The target is a PH domain-containing protein from Desulfocapsaceae.

Target sequence: MKIFIGITQNQEEIQRLLTYQGGTKDSLTELGPFLSQEDALLWLNHLKEKIRNLEELSSMENTSKDGGWYGFTFEQI

Starting binder sequence: MSIDELIEELKKELSEEYKKYLEKFKEIDEKNIKPGDIVNLETEGNPFRIRFRIAEGKSKEEQLIDKLKFFKRIFKN

Structure prediction before any mutation:
Amino acid sequence: MKIFIGITQNQEEIQRLLTYQGGTKDSLTELGPFLSQEDALLWLNHLKEKIRNLEELSSMENTSKDGGWYGFTFEQI
Amino acid sequence: MSIDELIEELKKELSEEYKKYLEKFKEIDEKNIKPGDIVNLETEGNPFRIRFRIAEGKSKEEQLIDKLKFFKRIFKN
């Protein structure tokens, strides 16, 4: 089992990432918005230190500006 | 391990901010939720949400135990 994690300003991207990686819909957890990108990165880096078999996904669709930051995790079996 | 046992363990390990979301887990356990339902864990006055889906093929108890174990991994102090 592999766990994917990431942050994004575009929650719609999460579904595309889930589909592309072959993740299970029922494993998806979303959280946010964080107060800032820095808070989202702190959360992300904290998990990377604690969880084995974690793979970080980079957002390809972050566009700006003043949008909120959201975190996500999902599993691939 | 039971839902109640996991919640008591998490109360000892999570920051105060995330403990409020544990109370929402108790409410879910008490509700008549079904596979496919979307759960949004929210607290008053905080726009931060934790969102997940109730999976098919597992009992409500198994789902909540799996989600609480995940919470332990991602929100542990």
């Amino acid at each position: 089992m592999k766990i994917f994690i990431g942050i994004t300003q575009n929650q719609e991207e999460i579904q595309r990432l889930l589909t592309y990686q072959g993740g299970t819909k029922d494993s998806l957890t979303e959280l946010g918005p964080f107060l800032s990108q820095e808070d989202a990165l702190l959360w992300l880096n904290h998990l990377k230190e604690k969880i084995r078999n974690l793979e970080e996904l980079s957002s390809m669709e972050n566009t700006s500006k003043d949008g909120g930051w959201y975190g996500f995790t999902f599993e691939q079996i | 391990m039971s839902i109640d046992e996991l919640i008591e363990e998490l109360k000892k390990e999570l920051s105060e901010e995330y403990k409020k979301y544990l109370e929402k887990f108790k409410e879910i356990d008490e509700k008549n939720i079904k596979p496919g339902d979307i759960v949004n864990l929210e607290t008053e006055g905080n726009p931060f949400r934790i969102r997940f889906r109730i999976a098919e093929g597992k009992s409500k108890e198994e789902q909540l135990i799996d989600k609480l174990k995940f919470f332990k991994r991602i929100f542990k102090n």

All structures here are predictions, and every effect on binding is computed from them rather than measured.

## Position 53

What happens when R53Y puts an aromatic ring on the binder's second strand?

Predicted binding is essentially unchanged, so the starting design remains the reference, the best design so far. The binder's Arg53 only grazes target Asp26 and Leu28, whereas Tyr53 rests against target Lys25 and Leu28. The binder's Arg51 also gains a salt bridge to target Glu30, yet these additions bring no clear benefit.

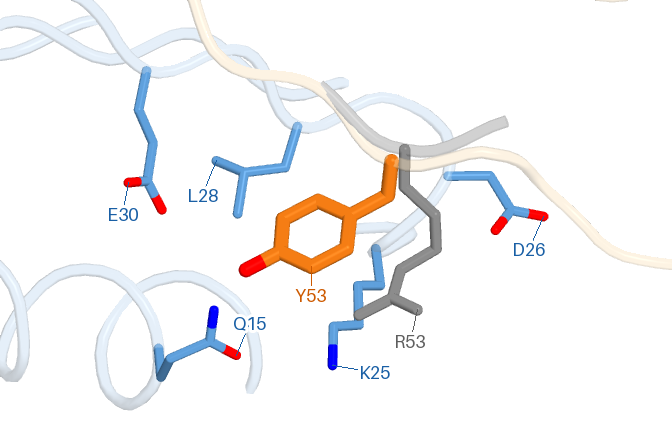
R53Y near target Gln15, Lys25, Asp26, Leu28 and Glu30, with the old side chain gray, the new one orange and target residues blue. In every panel, a dashed line is a polar contact in that particular model; only those that persist from model to model count as bonds in the text.

## Two strand arginines

How does the binder fare with R49I and R53Y together?

The modelled interface is about as good as before, and neither mutation is kept. Binder position 49 retains its hydrogen bond to target Gly32, a link between backbones that needs no arginine side chain. Tyr53 again lies against target Lys25 and Leu28, now with a hydrogen bond to target Gln15, and the salt bridge from Arg51 to target Glu30 reappears.

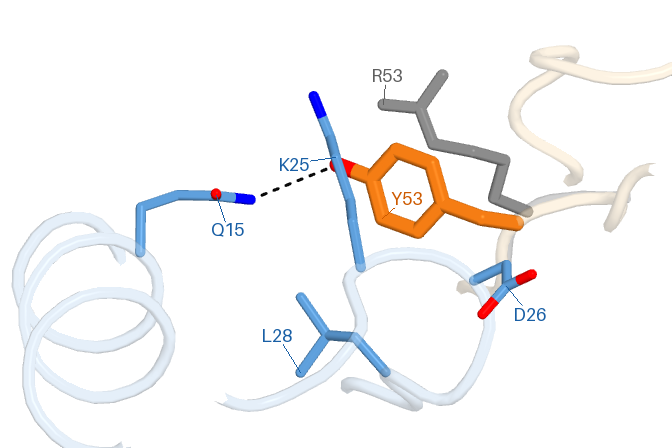
R53Y beside target Gln15, Lys25, Asp26 and Leu28.

## A strand and two loops

What comes of combining I50Y, E56Y and K76D?

Predicted binding is much weaker, and the variant is dropped. In the reference, the binder's strand residue Ile50 lightly touches target Thr29, Glu30 and Leu31. In its loops, Glu56 makes a backbone hydrogen bond to target Asp26, and Lys76 does so to target His46 and Lys50. The variant cannot be placed reliably on the target, so the damage cannot be traced to one mutation.

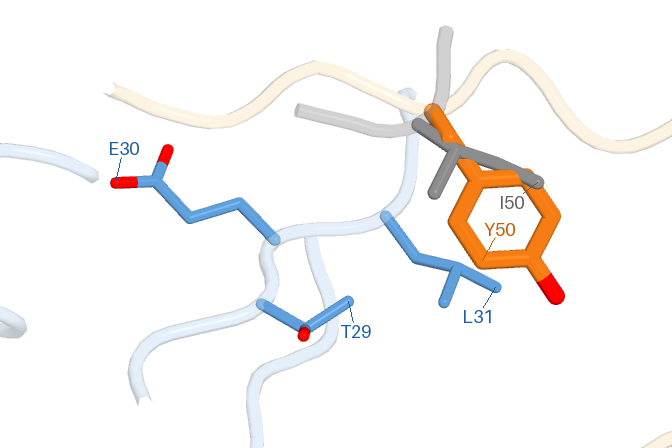
I50Y with target Thr29, Glu30 and Leu31.

## Around Phe48

What do P47I, F48L and R51F do as a group?

They are predicted to weaken binding greatly and are discarded. In the reference, the binder's Pro47 skims the target, its loop neighbour Phe48 covers target Leu31 through Phe34, and the strand residue Arg51 pairs backbones with target Glu30. No dependable arrangement emerges for the variant. Losing the broad Phe48 ring is a plausible cause, though the other mutations may contribute.

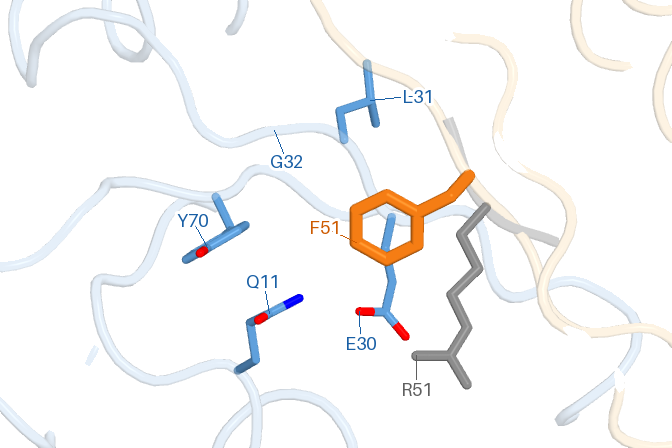
R51F among target Gln11, Glu30, Leu31, Gly32 and Tyr70.

## The first helix

Does L6E, in the binder's first helix, make a difference?

The modelled interface deteriorates, so Leu6 stays. Neither side chain has a lasting contact with the target. Elsewhere, the binder's Lys67 moves its hydrogen bond from the backbone of target Asp26 to target Thr29, while its Phe70 and Phe75 lose their packing against target Thr29 and Leu31, respectively. A charge in place of leucine may disturb the binder's own packing and shift its third helix.

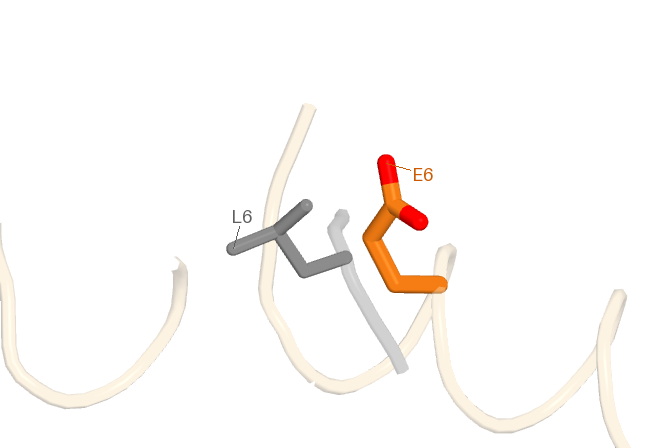
L6E, with no target residue close enough to be drawn.

## A ring at position 49

How does R49Y, on the second strand, turn out?

Predicted binding becomes far weaker, and the reference stands. The binder's Arg49 pairs its backbone with target Gly32, but with tyrosine there the complex has no trustworthy geometry. Since isoleucine is tolerated here, the bulky ring seems a likelier cause than the lost charge.

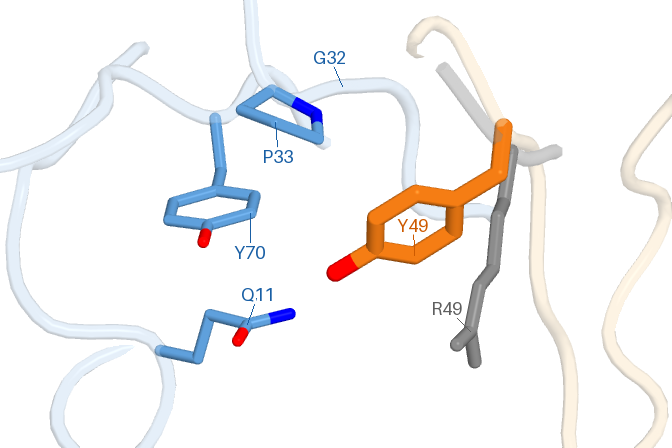
R49Y near target Gln11, Gly32, Pro33 and Tyr70.

## Three consecutive residues

What if I50H, R51H and F52Y rewrite the middle of that strand?

The modelled interface deteriorates sharply, and none is retained. In the reference, the binder's Arg51 lies against target Glu30 and bonds to its backbone, flanked by Ile50 and Phe52, which meet the target only lightly. The variant's position on the target is uncertain. Making both hydrophobic flanks more polar may unsettle the strand, but that cannot be separated from the loss of Arg51.

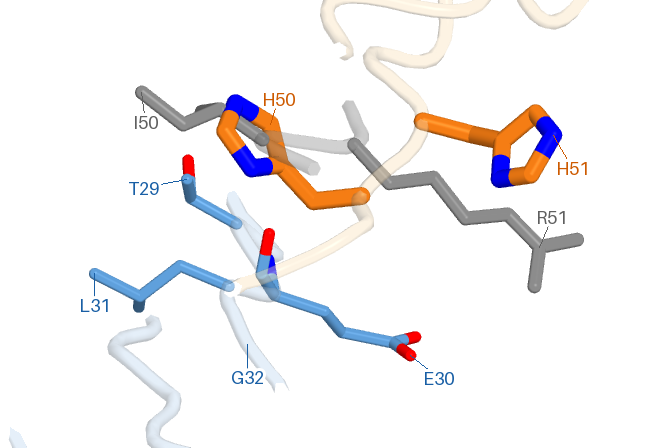
R51H and I50H, laid onto the reference pose, with target Thr29, Glu30, Leu31 and Gly32.

## Positions 50 and 51

What is the effect of pairing I50Y with R51V?

This pair is predicted to weaken binding severely and is set aside. It alters the binder strand running beside target Thr29 to Leu31, and leaves no reliable pose in which to inspect new contacts. Every variant replacing Ile50 fares badly, which hints at a structural role, although each also carries other mutations.

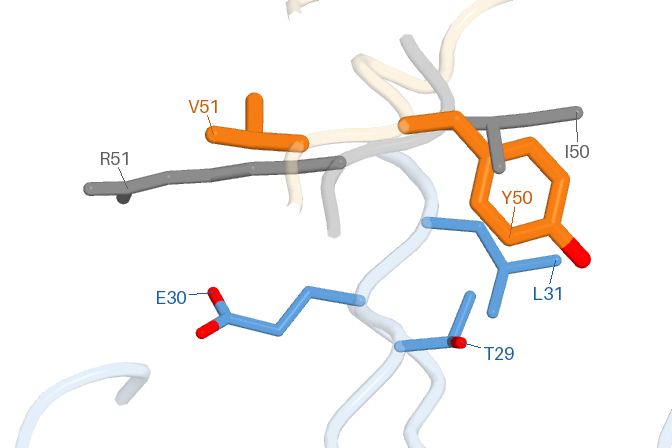
R51V and I50Y, laid onto the reference pose, beside target Thr29, Glu30 and Leu31.

## Positions 55 and 70

What follows from A55G in a loop and F70R in the third helix?

Predicted binding is stronger, and this variant becomes the reference. The binder's Phe70 lies against target Thr29 and Thr73, while Arg70 instead meets target Ser27 and forms a salt bridge with target Glu75. The binder's Arg73 gains a bridge to the same glutamate, and its Ile74 trades contact with target Leu47 for target Thr29. Gly55 touches target Asp26 less than alanine does. Charge pairing is an attractive explanation, but neither mutation is tested alone.

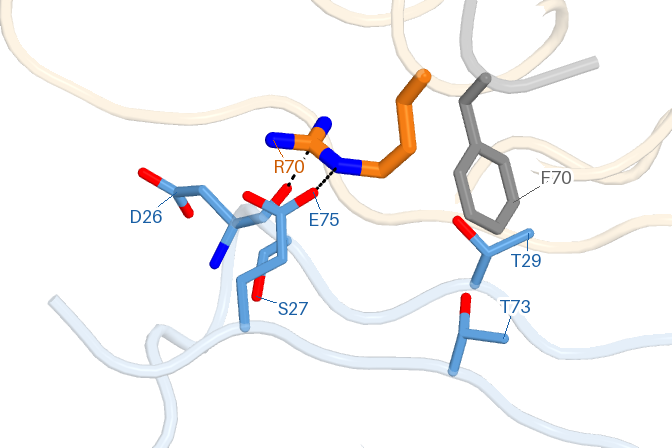
F70R with target Asp26, Ser27, Thr29, Thr73 and Glu75.

## Proline in the loop

How does the new reference respond to G55P?

The mutation is predicted to weaken binding, so Gly55 is kept. Both residues merely brush target Asp26, and the contacts do not explain the difference. Proline restricts the backbone far more than glycine or alanine and may force an awkward shape on the loop.

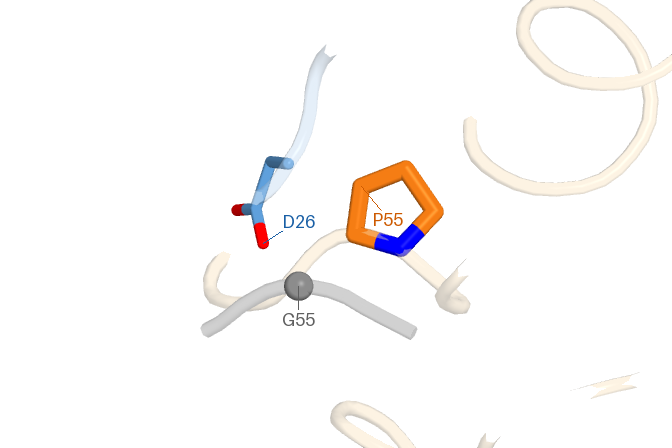
G55P next to target Asp26.

## Loops and the third helix

Where do E56P, K67N, R70F and K76G lead together?

They lead to much weaker predicted binding and are not adopted. In the reference, the binder's Lys67 bonds to the backbone of target Asp26, Arg70 pairs with target Glu75, and Lys76 makes a backbone hydrogen bond to target Lys50; Glu56 now hardly touches the target. The variant has no convincing placement. The starting design accommodates Phe70, so that reversal alone seems unlikely to explain everything.

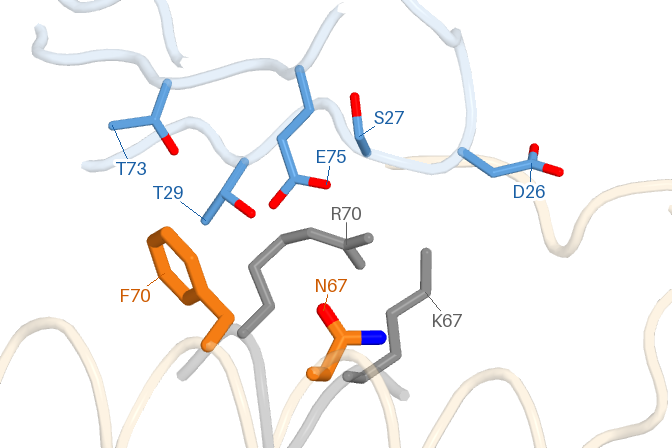
R70F and K67N, laid onto the reference pose, with target Asp26, Ser27, Thr29, Thr73 and Glu75.

## Position 56

Does trimming a loop side chain with E56A matter?

Predicted binding holds steady, and the reference keeps Glu56. Glutamate and alanine both make only marginal contact with target Asp26, suggesting that this binder side chain contributes little.

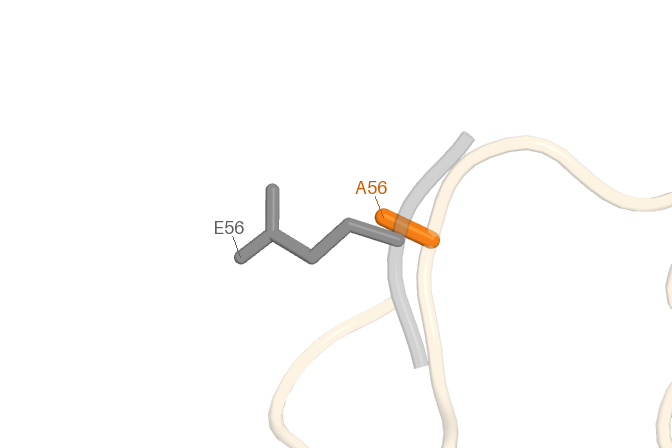
E56A, with no target residue near enough to be shown.

## Isoleucine at position 49

What does R49I do on its own?

The modelled interface improves, and Ile49 joins Gly55 and Arg70 in the reference. The backbone bond to target Gly32 persists, and the binder's Arg51 gains a salt bridge to target Glu30. Isoleucine favors strand conformations and may steady this pairing. However, the same mutation and bridge bring no gain alongside R53Y in the starting design, so the benefit appears to depend on context.

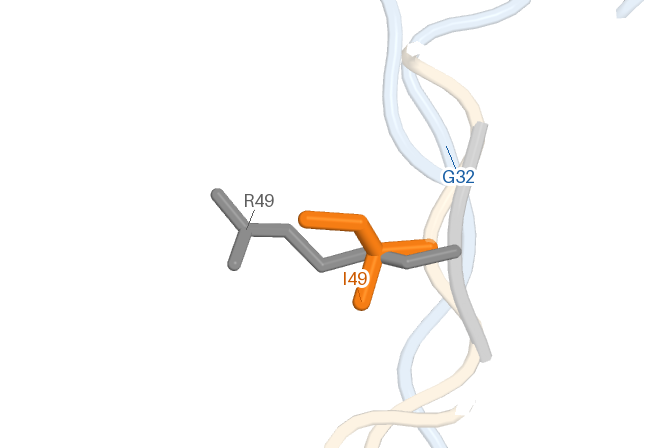
R49I beside target Gly32.

## A hydroxyl at position 48

What happens when F48Y adds a hydroxyl to the ring in this binder loop?

Predicted binding is far weaker, and Phe48 stays. Tyr48 still meets target Leu31, Gly32 and Phe34 but loses target Pro33. The binder's Arg51 and Ile74 also lose packing against target Glu30 and Thr29, respectively, while its Pro47 picks up target Leu35. The polar hydroxyl probably fits this largely nonpolar patch poorly and shifts the wider interface.

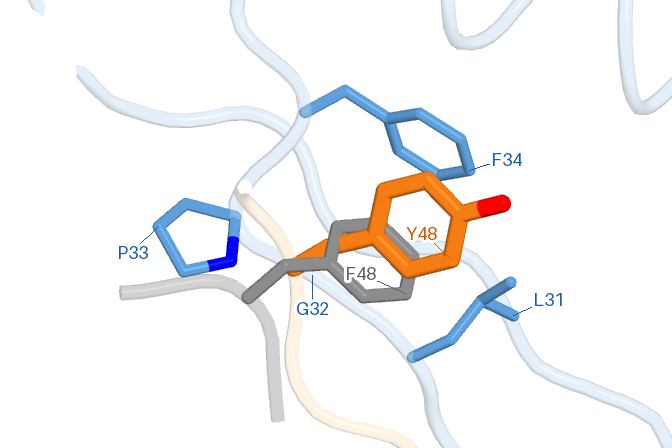
F48Y against target Leu31, Gly32, Pro33 and Phe34.

## Four polar replacements

How do F52Q, E56D, R73Q and F75R perform together?

The modelled interface deteriorates greatly, leaving the reference as it is. There, the binder's Phe52 and Glu56 have only glancing contacts. On its third helix, Arg73 rests on target Ile3 and Ile51 and pairs with target Glu75, while Phe75 meets target Leu31. The variant yields no credible pose. Losing a salt bridge and two hydrophobic rings could harm both interface and fold, though no single cause is isolated.

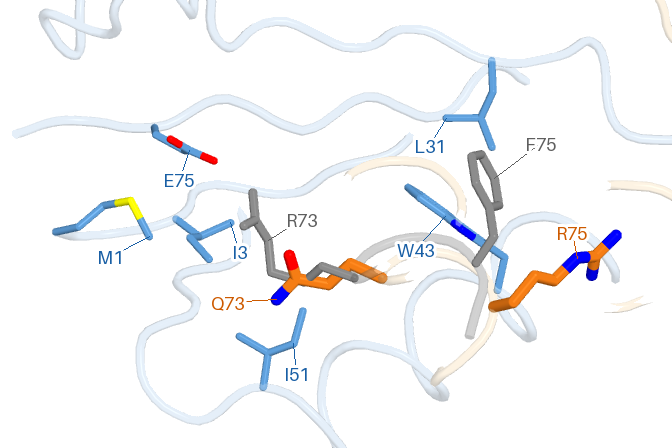
R73Q and F75R, laid onto the reference pose, with target Met1, Ile3, Leu31, Trp43, Ile51 and Glu75.

## Position 53 in a new setting

What does R53Y do with Ile49, Gly55 and Arg70 already in the binder?

It leaves predicted binding about level and is not taken up. Arg53 now has a salt bridge to target Asp26, which Tyr53 exchanges for hydrogen bonds to target Gln15 and Glu30 and packing against target Lys25 and Leu28. The binder's Lys58 takes over the pairing with target Asp26. Gains and losses seem to balance.

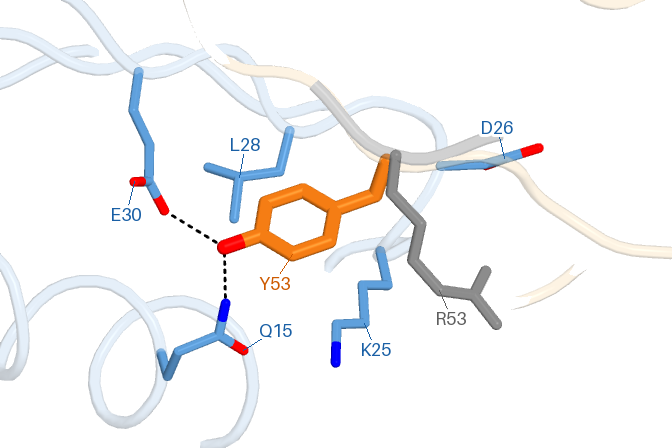
R53Y surrounded by target Gln15, Lys25, Asp26, Leu28 and Glu30.

## Two strands and a helix

And if R53Y comes with I38E and K67H?

The combination is predicted to strengthen binding, and all three enter the reference. The binder's Tyr53 repeats the contacts just described and also packs against target Glu30. His67 preserves lysine's hydrogen bond to the backbone of target Asp26, and Arg70 adds its own. Position 38, on the first strand, has no persistent target contact before or after. Since R53Y alone is neutral, at least one companion probably matters, by itself or through the tyrosine.

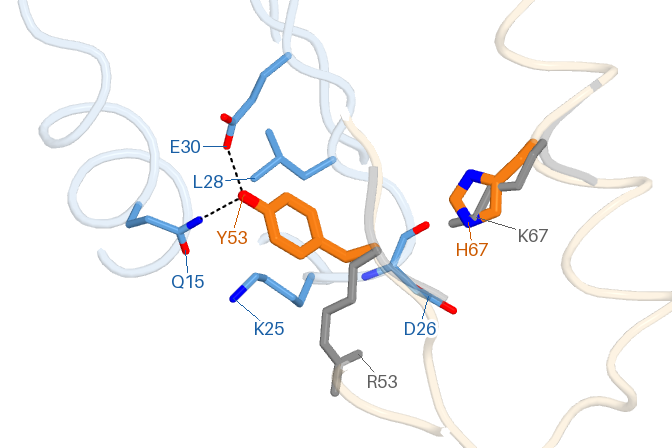
R53Y and K67H with target Gln15, Lys25, Asp26, Leu28 and Glu30.

## Two conservative swaps

What results from R51K on the second strand and Q63N on the third helix?

There is no appreciable change in predicted binding, and neither is carried forward. The binder's Lys51 keeps the backbone bond and packing with target Glu30 but lacks the salt bridge, and Tyr53 stops packing against that glutamate. Asn63 loses glutamine's faint contact with target Asp26. The binder's Lys58 gains a salt bridge to that aspartate, which may compensate.

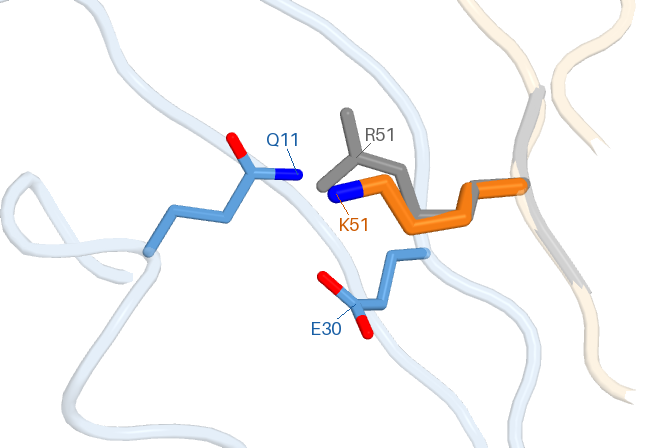
R51K near target Gln11 and Glu30.

## Four nonpolar replacements

What do I7V, L14M, T43V and I74L do in combination?

Predicted binding is stronger, and the reference takes all four. Binder position 7 in the first helix and positions 14 and 43 in loops have no consistent target contact in either form. In the preceding reference, Ile74 on the third helix touches target Thr29, Trp43, Leu47 and Thr73; Leu74 keeps only the threonines. The contacts do not account for the gain, which might come from packing within the binder.

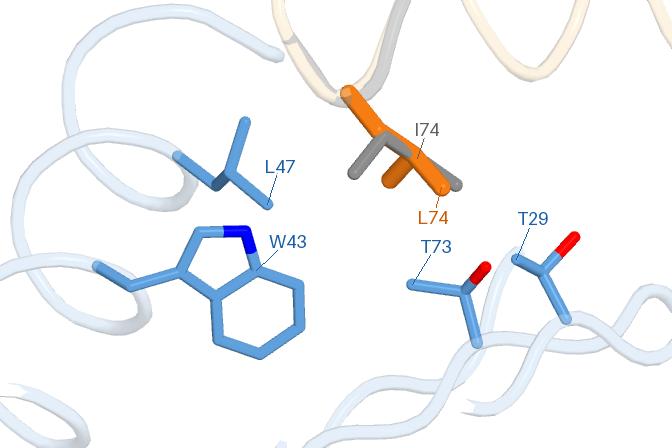
I74L with target Thr29, Trp43, Leu47 and Thr73.

## The resulting design

Which design comes out best overall?

It is this last variant, carrying I7V, L14M, I38E, T43V, R49I, R53Y, A55G, K67H, F70R and I74L. Its predicted binding is much stronger than that of the starting design, and its interface is modelled with confidence.

Final binder sequence: MSIDELVEELKKEMSEEYKKYLEKFKEIDEKNIKPGDEVNLEVEGNPFIIRFYIGEGKSKEEQLIDHLKRFKRLFKN

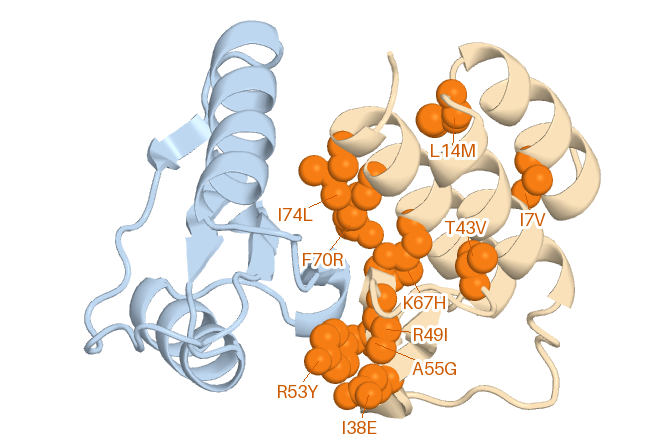
The whole final complex, with the target pale blue, the binder pale orange and side chains that differ from the start as orange spheres.

## What the target wants

What do the predictions favor in a binder?

They favor a strand that pairs backbones with target Gly32 and Glu30, using isoleucine at binder position 49 and a long, positive arginine or lysine at 51. Just before the strand, Phe48 covers target Leu31 through Phe34. Further along, Tyr53 offers a ring to target Lys25 and Leu28 and hydrogen bonds to target Gln15 and Glu30, though it gives no predicted gain alone.

On the binder's third helix, the best models place Arg70 and Arg73 against the negative charge of target Glu75, with histidine or lysine at 67 bonding to the backbone of target Asp26. Hydrophobic Leu74 meets target Thr29 and Thr73, and Phe75 meets target Leu31. Beyond the helix, Lys76 adds a backbone hydrogen bond to target Lys50.

The predictions disfavor tyrosine at binder positions 48 and 49, proline at 55, and glutamate at 6, even though that position has no steady target contact. Replacing the binder's Ile50, Phe52 or Phe75 with more polar residues also looks risky, although that evidence comes only from combined mutations.